# Changing a minibinder against ribonuclease VapC

The target is ribonuclease VapC, from Archaea: MSRKARVALDTSVIVEYIDARGDLHRQAELVFSALLSGRLEALIPHPVLAETYYVAARLYRALGAGDPEGTASRLVSWLYRLPSVSVPEGGVELAVEAGRVKARYGVALTDCYVLAVARVYACKALFKRPEGEMAKHLDELRREYGAVFLEDYA

The starting binder is: MPKTKQEKREALARLLRELEGDESEEEIRKFVEMDEAVAAAAQNGDLPEEIREAVKRVFENDGGDEDIRELYELEKKFLGLD

Here is the predicted structure of the unmutated complex.
């Protein structure tokens, strides 16, 4: 039996999935359909889960949810428990690789962890779109870290 | 010039192929078409009550792994993919 493909998953993709108004929601929805069906597996760095809680709570509040923090907590719990999702153990190798990414490209630390997970676990790194410092290094990030952007498939 | 429905579907298929590697083109296309059908049914209010209730268990009532698997299997059955 062949090994299932894995992808390191960024906060931006998770948030685009939960926001039906997002321009790239359809792309994010397809990724999550693949995860739910078991044909694709995701590696979610632990810092991405924390960022997801924070961003989701703000989004749910803006959408008028009755309990934004509770809803965000349930989302993070749900992600943690998906059969197709793993949260990689922290460790020296991952921390050092994330630090190397930070030093080399200057991207946000959570993005560094997504890229580091992709490198250490030999998989793609999935983002909604490149912004800020990431946009300055696209060719190298695609080549060296397997960076994939939902907006390229719009 | 706006993309056609077919061009958008092809872009989605390219996304999955990029993430999944050298999976069968036919299998990827079938999956994209299935996903479109479920999404359309949801938007039109055409999902059966049991699927709507399974969604509630997954997202509104702190559902676990069993609830997620149940939802996926119900969606497959609804589309005749089992």
């Amino acid at each position: 039996m062949s090994r299932k493909a894995r992808v390191a998953l960024d906060t931006s993709v998770i948030v685009e999935y939960i926001d039906a108004r997002g321009d790239l929601h359809r792309q994010a929805e397809l990724v999550f359909s693949a995860l739910l069906s078991g044909r694709l597996e995701a590696l979610i760095p632990h810092p991405v889960l924390a960022e997801t809680y924070y961003v989701a709570a703000r989004l749910y509040r803006a959408l008028g949810a009755g309990d934004p923090e509770g809803t965000a907590s349930r989302l993070v719990s749900w992600l943690y428990r998906l059969p197709s999702v793993s949260v990689p153990e922290g460790g020296v190798e991952l921390a050092v690789e994330a630090g190397r990414v930070k030093a080399r490209y200057g991207v946000a630390l959570t993005d560094c962890y997504v890229l580091a997970v992709a490198r250490v676990y030999a998989c793609k790194a999935l983002f909604k779109r490149p912004e800020g410092e990431m946009a300055k290094h696209l060719d190298e990030l695609r080549r060296e870290y397997g960076a994939v952007f939902l907006e390229d498939y719009a | 010039m706006p993309k056609t429905k077919q061009e958008k579907r092809e872009a989605l298929a390219r996304l999955l192929r990029e993430l999944e590697g050298d999976e069968s083109e036919e299998e990827i296309r079938k999956f994209v078409e299935m996903d479109e059908a479920v999404a359309a049914a949801a938007q039109n209010g055409d999902l059966p009550e049991e699927i709507r209730e399974a969604v509630k268990r997954v997202f509104e009532n702190d559902g676990g792994d069993e609830d997620i698997r149940e939802l996926y299997e119900l969606e497959k059955k609804f589309l005749g993919l089992d």

All binding outcomes here are computed from predicted structures, and nothing is measured.

1. The binder with phenylalanine 31 to lysine and tyrosine 72 to glutamine is predicted to bind much more weakly than the starting design. Originally, Phe31 on helix 2 lies against target Leu30, Ser33, Ala34, Ser37 and Arg39, while Tyr72 on helix 4 meets target Ser37. With flexible polar side chains replacing both rings, the binder cannot be placed reliably. Lost nonpolar packing is a likely cause, and neither change is kept.

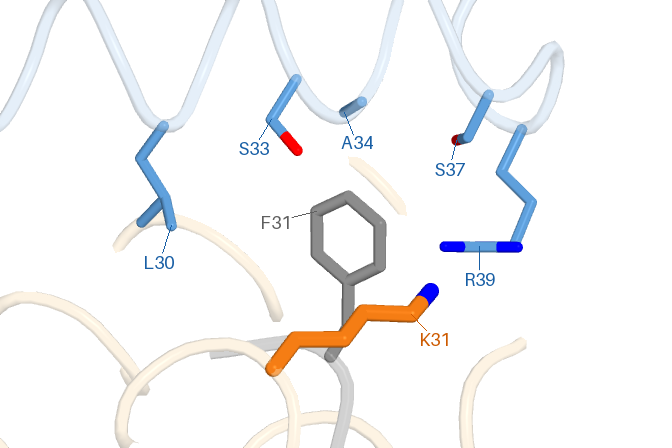
Phenylalanine 31 to lysine, with the old side chain gray, the new one orange, and target Leu30, Ser33, Ala34, Ser37 and Arg39 blue. These views use one predicted model apiece and draw its polar contacts as dashes; the text goes by what most predictions agree on, which may be fewer bonds.

2. With phenylalanine 31 to tryptophan alone, predicted binding comes out much weaker. The new ring still reaches target Ser33, Ser37 and Arg39 but loses Leu30 and Ala34, and binder Val32 also leaves target Leu30. The larger ring probably cannot sit as closely against this helix. Phe31 stays.

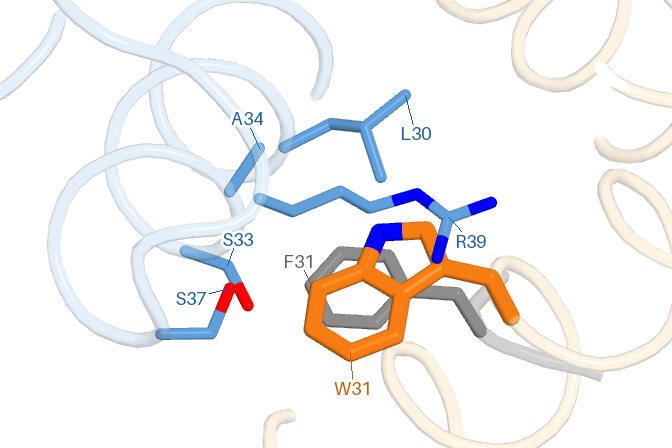
Phenylalanine 31 to tryptophan, beside target Leu30, Ser33, Ala34, Ser37 and Arg39.

3. Under glutamate 20 to aspartate, glutamate 36 to arginine and aspartate 62 to asparagine, the interface is expected to become much weaker. In the working design, Glu20 forms a salt bridge with target Arg39, Glu36 grazes target Arg26, and Asp62 rests on target Arg74. The variant has no dependable placement. Shortening, reversing or neutralizing acids near arginines may spoil the charge match, but the effects cannot be separated. All three are dropped.

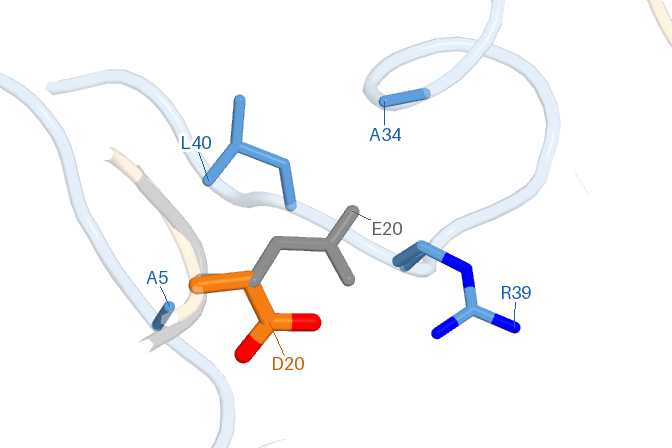
Glutamate 20 to aspartate, beside target Ala5, Ala34, Arg39 and Leu40.

4. The binder with leucine 19 to asparagine and isoleucine 28 to histidine is a much weaker predicted hit than the working design. Leu19 on helix 1 nestles against target Leu40, Leu126 and Val148, whereas Ile28 only brushes target Arg39. The variant's position is uncertain. A polar amide would suit that hydrophobic patch poorly, though the histidine may also matter. Neither is kept.

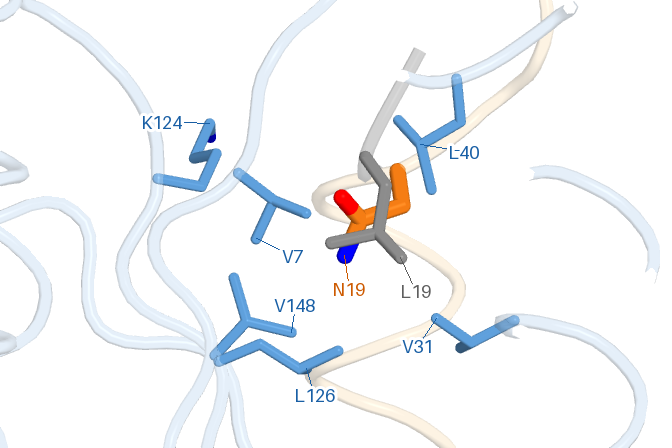
Leucine 19 to asparagine, overlaid on the earlier pose near target Leu40, Leu126 and Val148.

5. With leucine 15 to serine, phenylalanine 31 to serine and glycine 63 to tyrosine, computed binding comes out much weaker. Leu15 on helix 1 normally touches target Gln27, Leu150 and Tyr153, and the loop residue Gly63 skims target Arg81. No reliable complex emerges, plausibly because two small serines cannot cover the surfaces that binder Leu15 and Phe31 did. The working design stands.

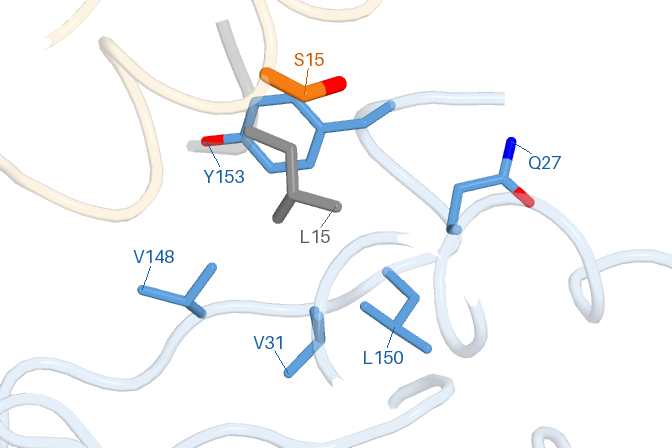
Leucine 15 to serine, overlaid on the earlier pose near target Gln27, Leu150 and Tyr153.

6. Under leucine 12 to tryptophan and glycine 63 to glutamine, the modelled interface becomes weaker. Trp12 retains leucine's contacts with target Arg26, Gln27 and Leu30, while Gln63 finds no lasting partner. Further along helix 1, Leu15 loses target Gln27 and Glu18 loses target Tyr153, suggesting that the bulky ring may nudge the helix. Both changes are discarded.

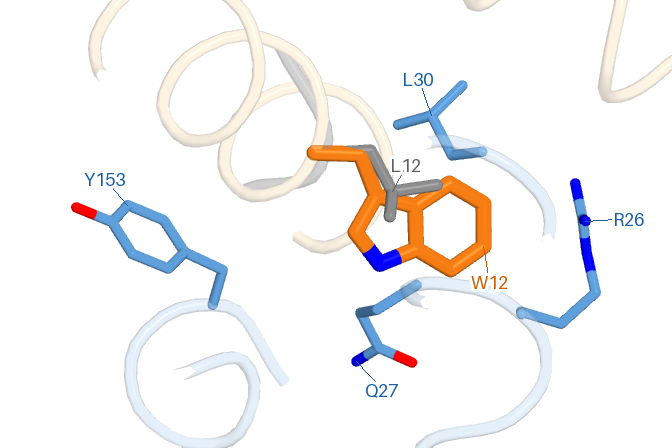
Leucine 12 to tryptophan, beside target Arg26, Gln27, Leu30 and Tyr153.

7. The binder with leucine 15 to phenylalanine and aspartate 65 to glutamate is predicted to bind much more weakly. Beforehand, Leu15 fits against target Gln27, Leu150 and Tyr153, and Asp65 on helix 4 touches target Pro83. Afterward, there is no trustworthy placement. Phenylalanine is hydrophobic too, but its rigid ring may not fit where leucine does. Neither change carries forward.

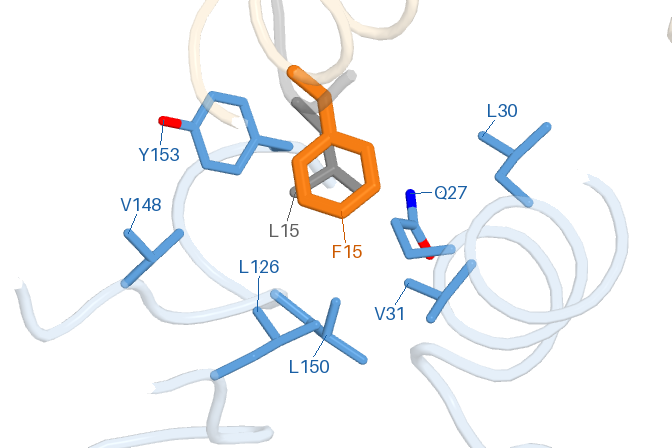
Leucine 15 to phenylalanine, beside target Gln27, Val31, Leu150 and Tyr153.

8. With leucine 15 to phenylalanine, aspartate 35 to leucine and aspartate 65 to valine, predicted binding comes out much weaker. Asp35 on helix 2 forms a salt bridge with target Arg26 and a hydrogen bond with Ser33, neither of which a leucine side chain can supply. The complex is again uncertain, so Phe15 remains a suspect, alongside these polar losses. The working design is unchanged.

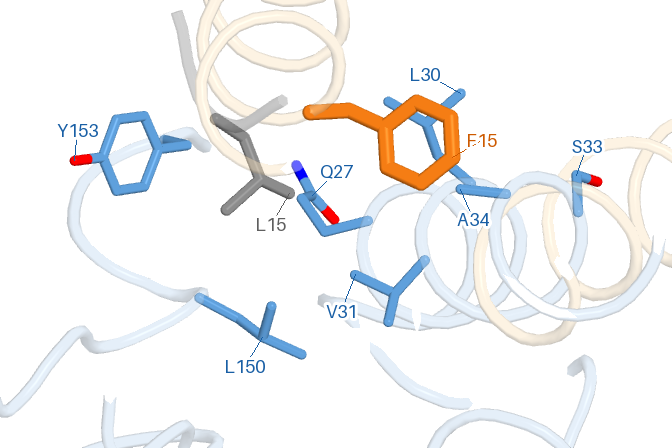
Leucine 15 to phenylalanine, overlaid on the earlier pose near target Gln27, Leu30, Leu150 and Tyr153.

9. Under tyrosine 72 to phenylalanine, the interface is expected to become stronger. The ring keeps target Ser37 and gains Leu36, probably because it settles against a nonpolar side chain more easily without its hydroxyl. Elsewhere, binder Val58 gains a backbone hydrogen bond to target Trp78 and binder Asp62 a salt bridge with target Arg81, although binder Glu18 leaves target Tyr153. This becomes the working design.

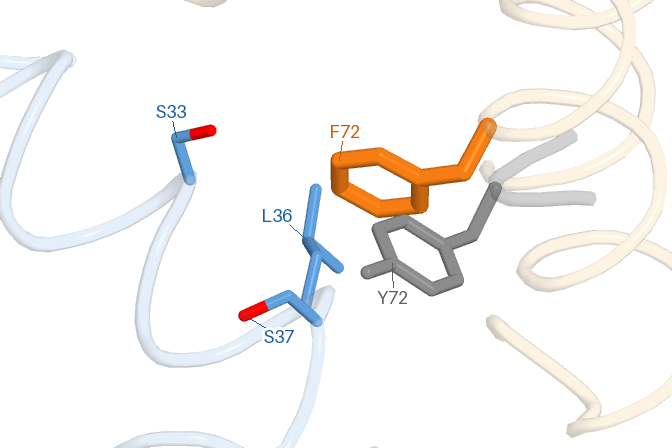
Tyrosine 72 to phenylalanine, beside target Ser33, Leu36 and Ser37.

10. The binder with alanine 40 to glutamate, glutamine 43 to glutamate and aspartate 65 to glutamate is a stronger predicted hit. Positions 40 and 43 on helix 2 have no persistent target partner before or after, and position 65 still touches target Pro83, so the contacts do not explain the gain. Added negative charge might complement the target's arginines. All three are kept, and the tolerance of Glu65 points further toward Phe15 as the problem in step 7.

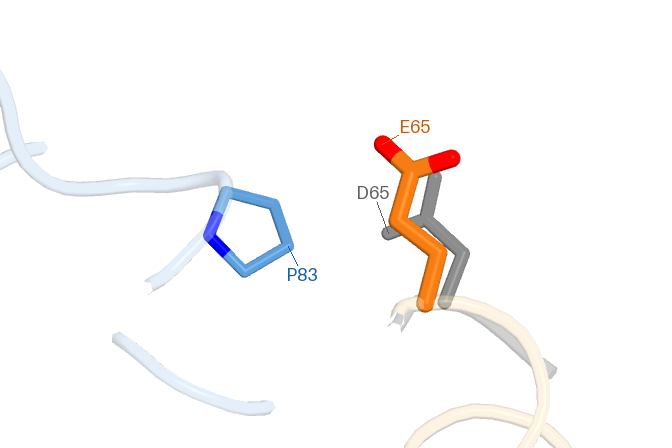
Aspartate 65 to glutamate, beside target Pro83.

11. With glutamate 65 to aspartate, isoleucine 68 to valine and phenylalanine 72 to tyrosine, computed binding comes out weaker. Position 65 trades target Pro83 for a salt bridge with Arg81. Position 68 moves from target Leu36 and Pro83 to Trp78, and position 72 keeps target Leu36 but swaps Ser37 for Pro83. Helix 4 appears to sit differently, and the new salt bridge seems not to compensate. None is kept.

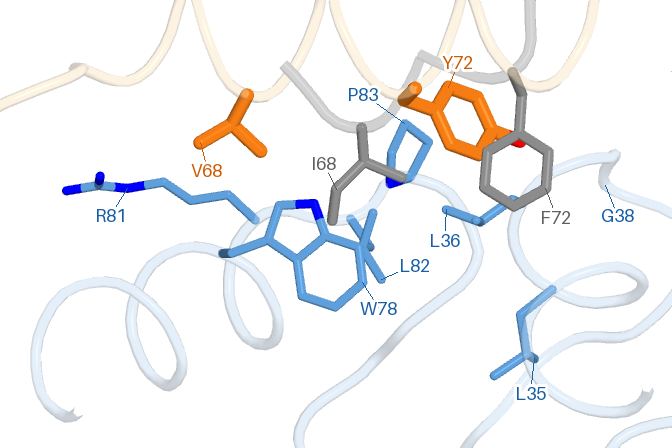
Phenylalanine 72 to tyrosine and isoleucine 68 to valine, with the old binder overlaid on the new pose near target Leu36, Trp78 and Pro83.

12. Under leucine 15 to phenylalanine, phenylalanine 59 to isoleucine and isoleucine 68 to lysine, the modelled interface becomes much weaker. In the working design, Phe59 on helix 3 lies against target Tyr17 and Trp78, and Ile68 against target Leu36 and Pro83. The variant cannot be positioned reliably. Crowding at 15, lost aromatic packing at 59 and a charge on a nonpolar patch at 68 could each contribute. All are dropped.

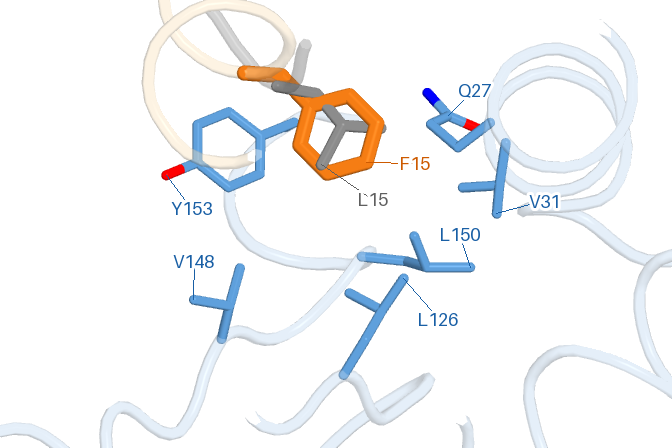
Leucine 15 to phenylalanine, beside target Gln27, Val148, Leu150 and Tyr153.

13. The binder with aspartate 35 to asparagine and leucine 79 to alanine is predicted to bind more strongly. Asn35 keeps the contact with target Leu30 and the hydrogen bond to Ser33, while a backbone hydrogen bond replaces the salt bridge to Arg26. Being neutral, it presumably escapes repulsion from nearby target Glu29. Binder Glu36 now pairs with target Arg26, binder Ala39 touches that arginine, and binder Phe72 reaches target Ser33. Position 79 stays off the interface, though an indirect effect is possible. Both changes carry forward.

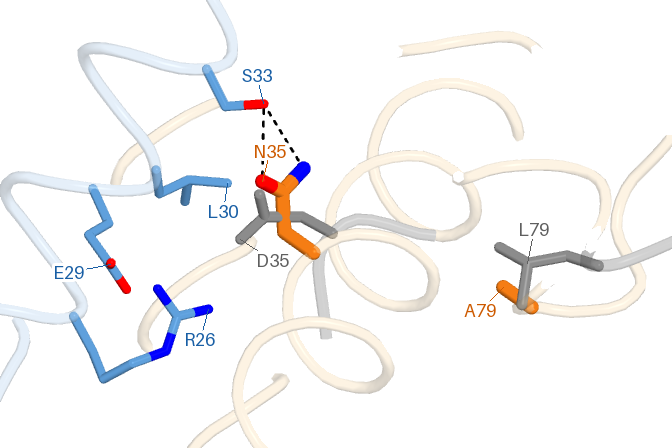
Aspartate 35 to asparagine and leucine 79 to alanine, shown with target Arg26, Glu29, Leu30 and Ser33.

14. With phenylalanine 72 to threonine, predicted binding comes out much weaker. The ring spans target Ser33, Leu36 and Ser37, whereas threonine only grazes Ser37. Together with step 9, this suggests that the position needs a ring's reach and prefers a nonpolar tip. Phe72 stays.

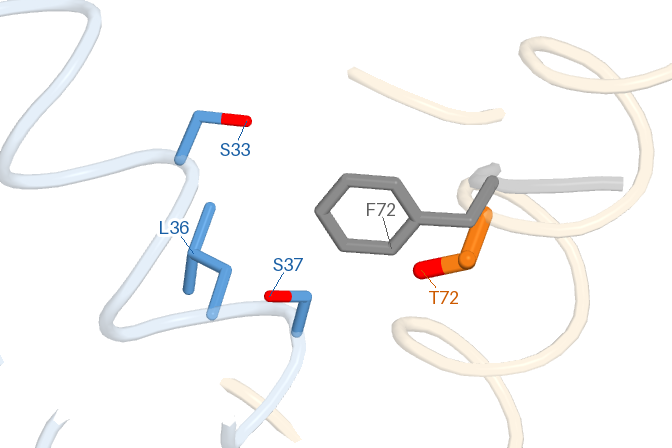
Phenylalanine 72 to threonine, beside target Ser33, Leu36 and Ser37.

15. Under lysine 8 to arginine, glutamate 20 to alanine and glutamate 27 to aspartate, the interface is expected to become stronger. Ala20 only brushes target Ala5 and Arg39, but binder Glu23 takes over the salt bridge with that arginine. Position 27 loses its faint contact with the same residue. Lys8 had no regular partner, and Arg8 sits near the like charge of target Arg26. These contacts do not readily explain the gain. All three changes are kept.

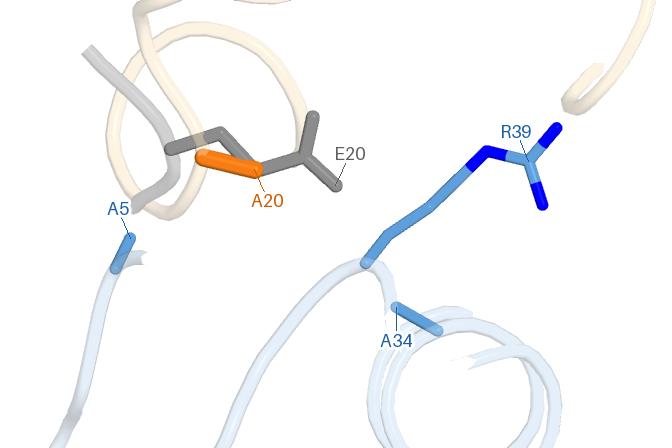
Glutamate 20 to alanine, beside target Ala5, Ala34 and Arg39.

16. The binder with glycine 21 to proline and alanine 37 to lysine is predicted to bind about as well as the working design. Neither original residue holds a target contact. Pro21 just skims target Ala5 from its loop and Lys37 remains unengaged, which fits the lack of effect. Neither is adopted.

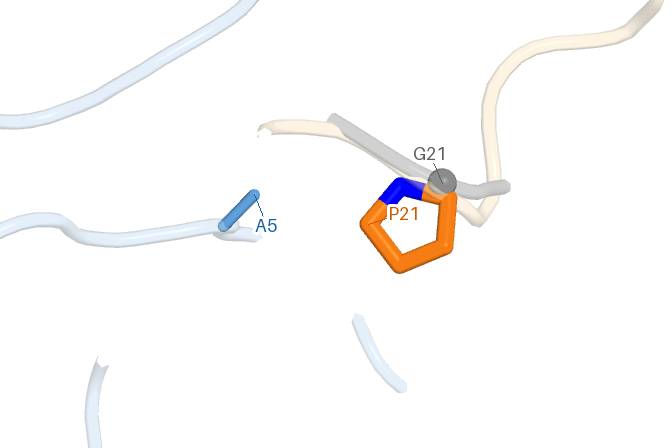
Glycine 21 to proline, beside target Ala5.

17. With arginine 17 to serine, aspartate 46 to glutamate and glutamate 73 to arginine, computed binding comes out about equal. None of these positions consistently meets the target before or after, which probably explains their tolerance. Binder Val58 gains a contact with target Leu36 without evident benefit, and the working design stands.

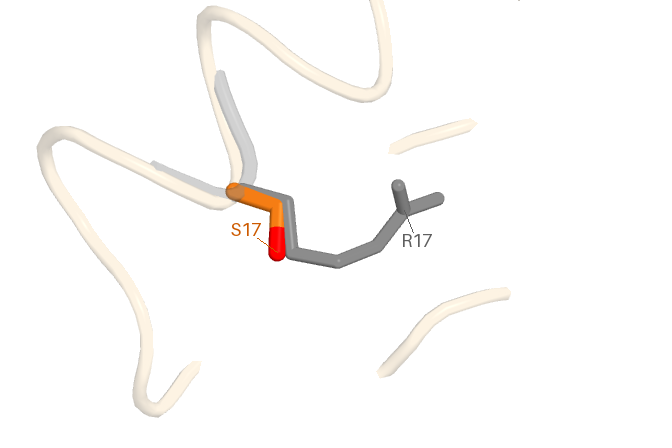
Arginine 17 to serine, with no target residue near enough to be drawn.

The best design overall comes from step 15, includes the changes from steps 9, 10 and 13, and is predicted to bind much more strongly than the start: MPKTKQERREALARLLRELAGDESEEDIRKFVEMNEAVAEAAENGDLPEEIREAVKRVFENDGGEEDIRELFELEKKFAGLD

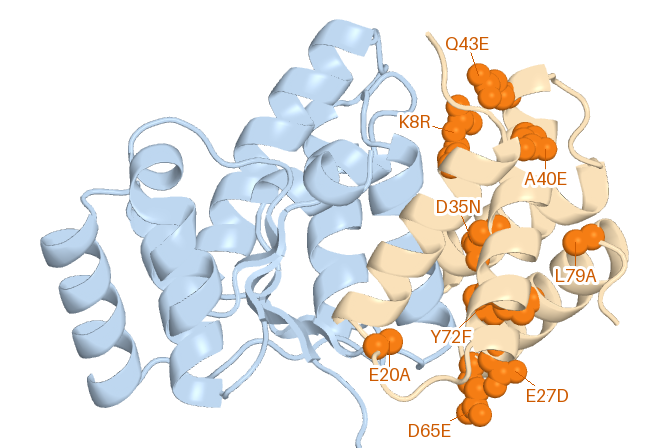
The final complex, with the target pale blue, the binder pale orange and side chains that differ from the start as orange spheres.

In this confidently modelled interface, the predictions favor nonpolar side chains of the appropriate size. On helix 1, that means leucines at 12, 15 and 19, facing target Leu30, Leu150 and Tyr153, and the patch of Leu40, Leu126 and Val148. Phenylalanines at binder positions 31 and 72 cover the target helix from Leu30 to Ser37, and have the clearest support from single changes. Binder Phe59 and Ile68 add packing against target Trp78 and Leu36.

Around this core, the predictions favor acids facing the target's basic residues: binder Glu18 with target Lys124, Glu23 with target Arg39, Glu36 and Glu43 with target Arg26, and Asp62 with target Arg81. Binder position 35, close to target Glu29, appears to suit a neutral hydrogen-bonding side chain. The predictions argue against tryptophan at binder position 31 and threonine at 72. Less directly, because those changes come in groups, they also argue against larger rings at 12 and 15, and against polar or charged replacements in the hydrophobic core.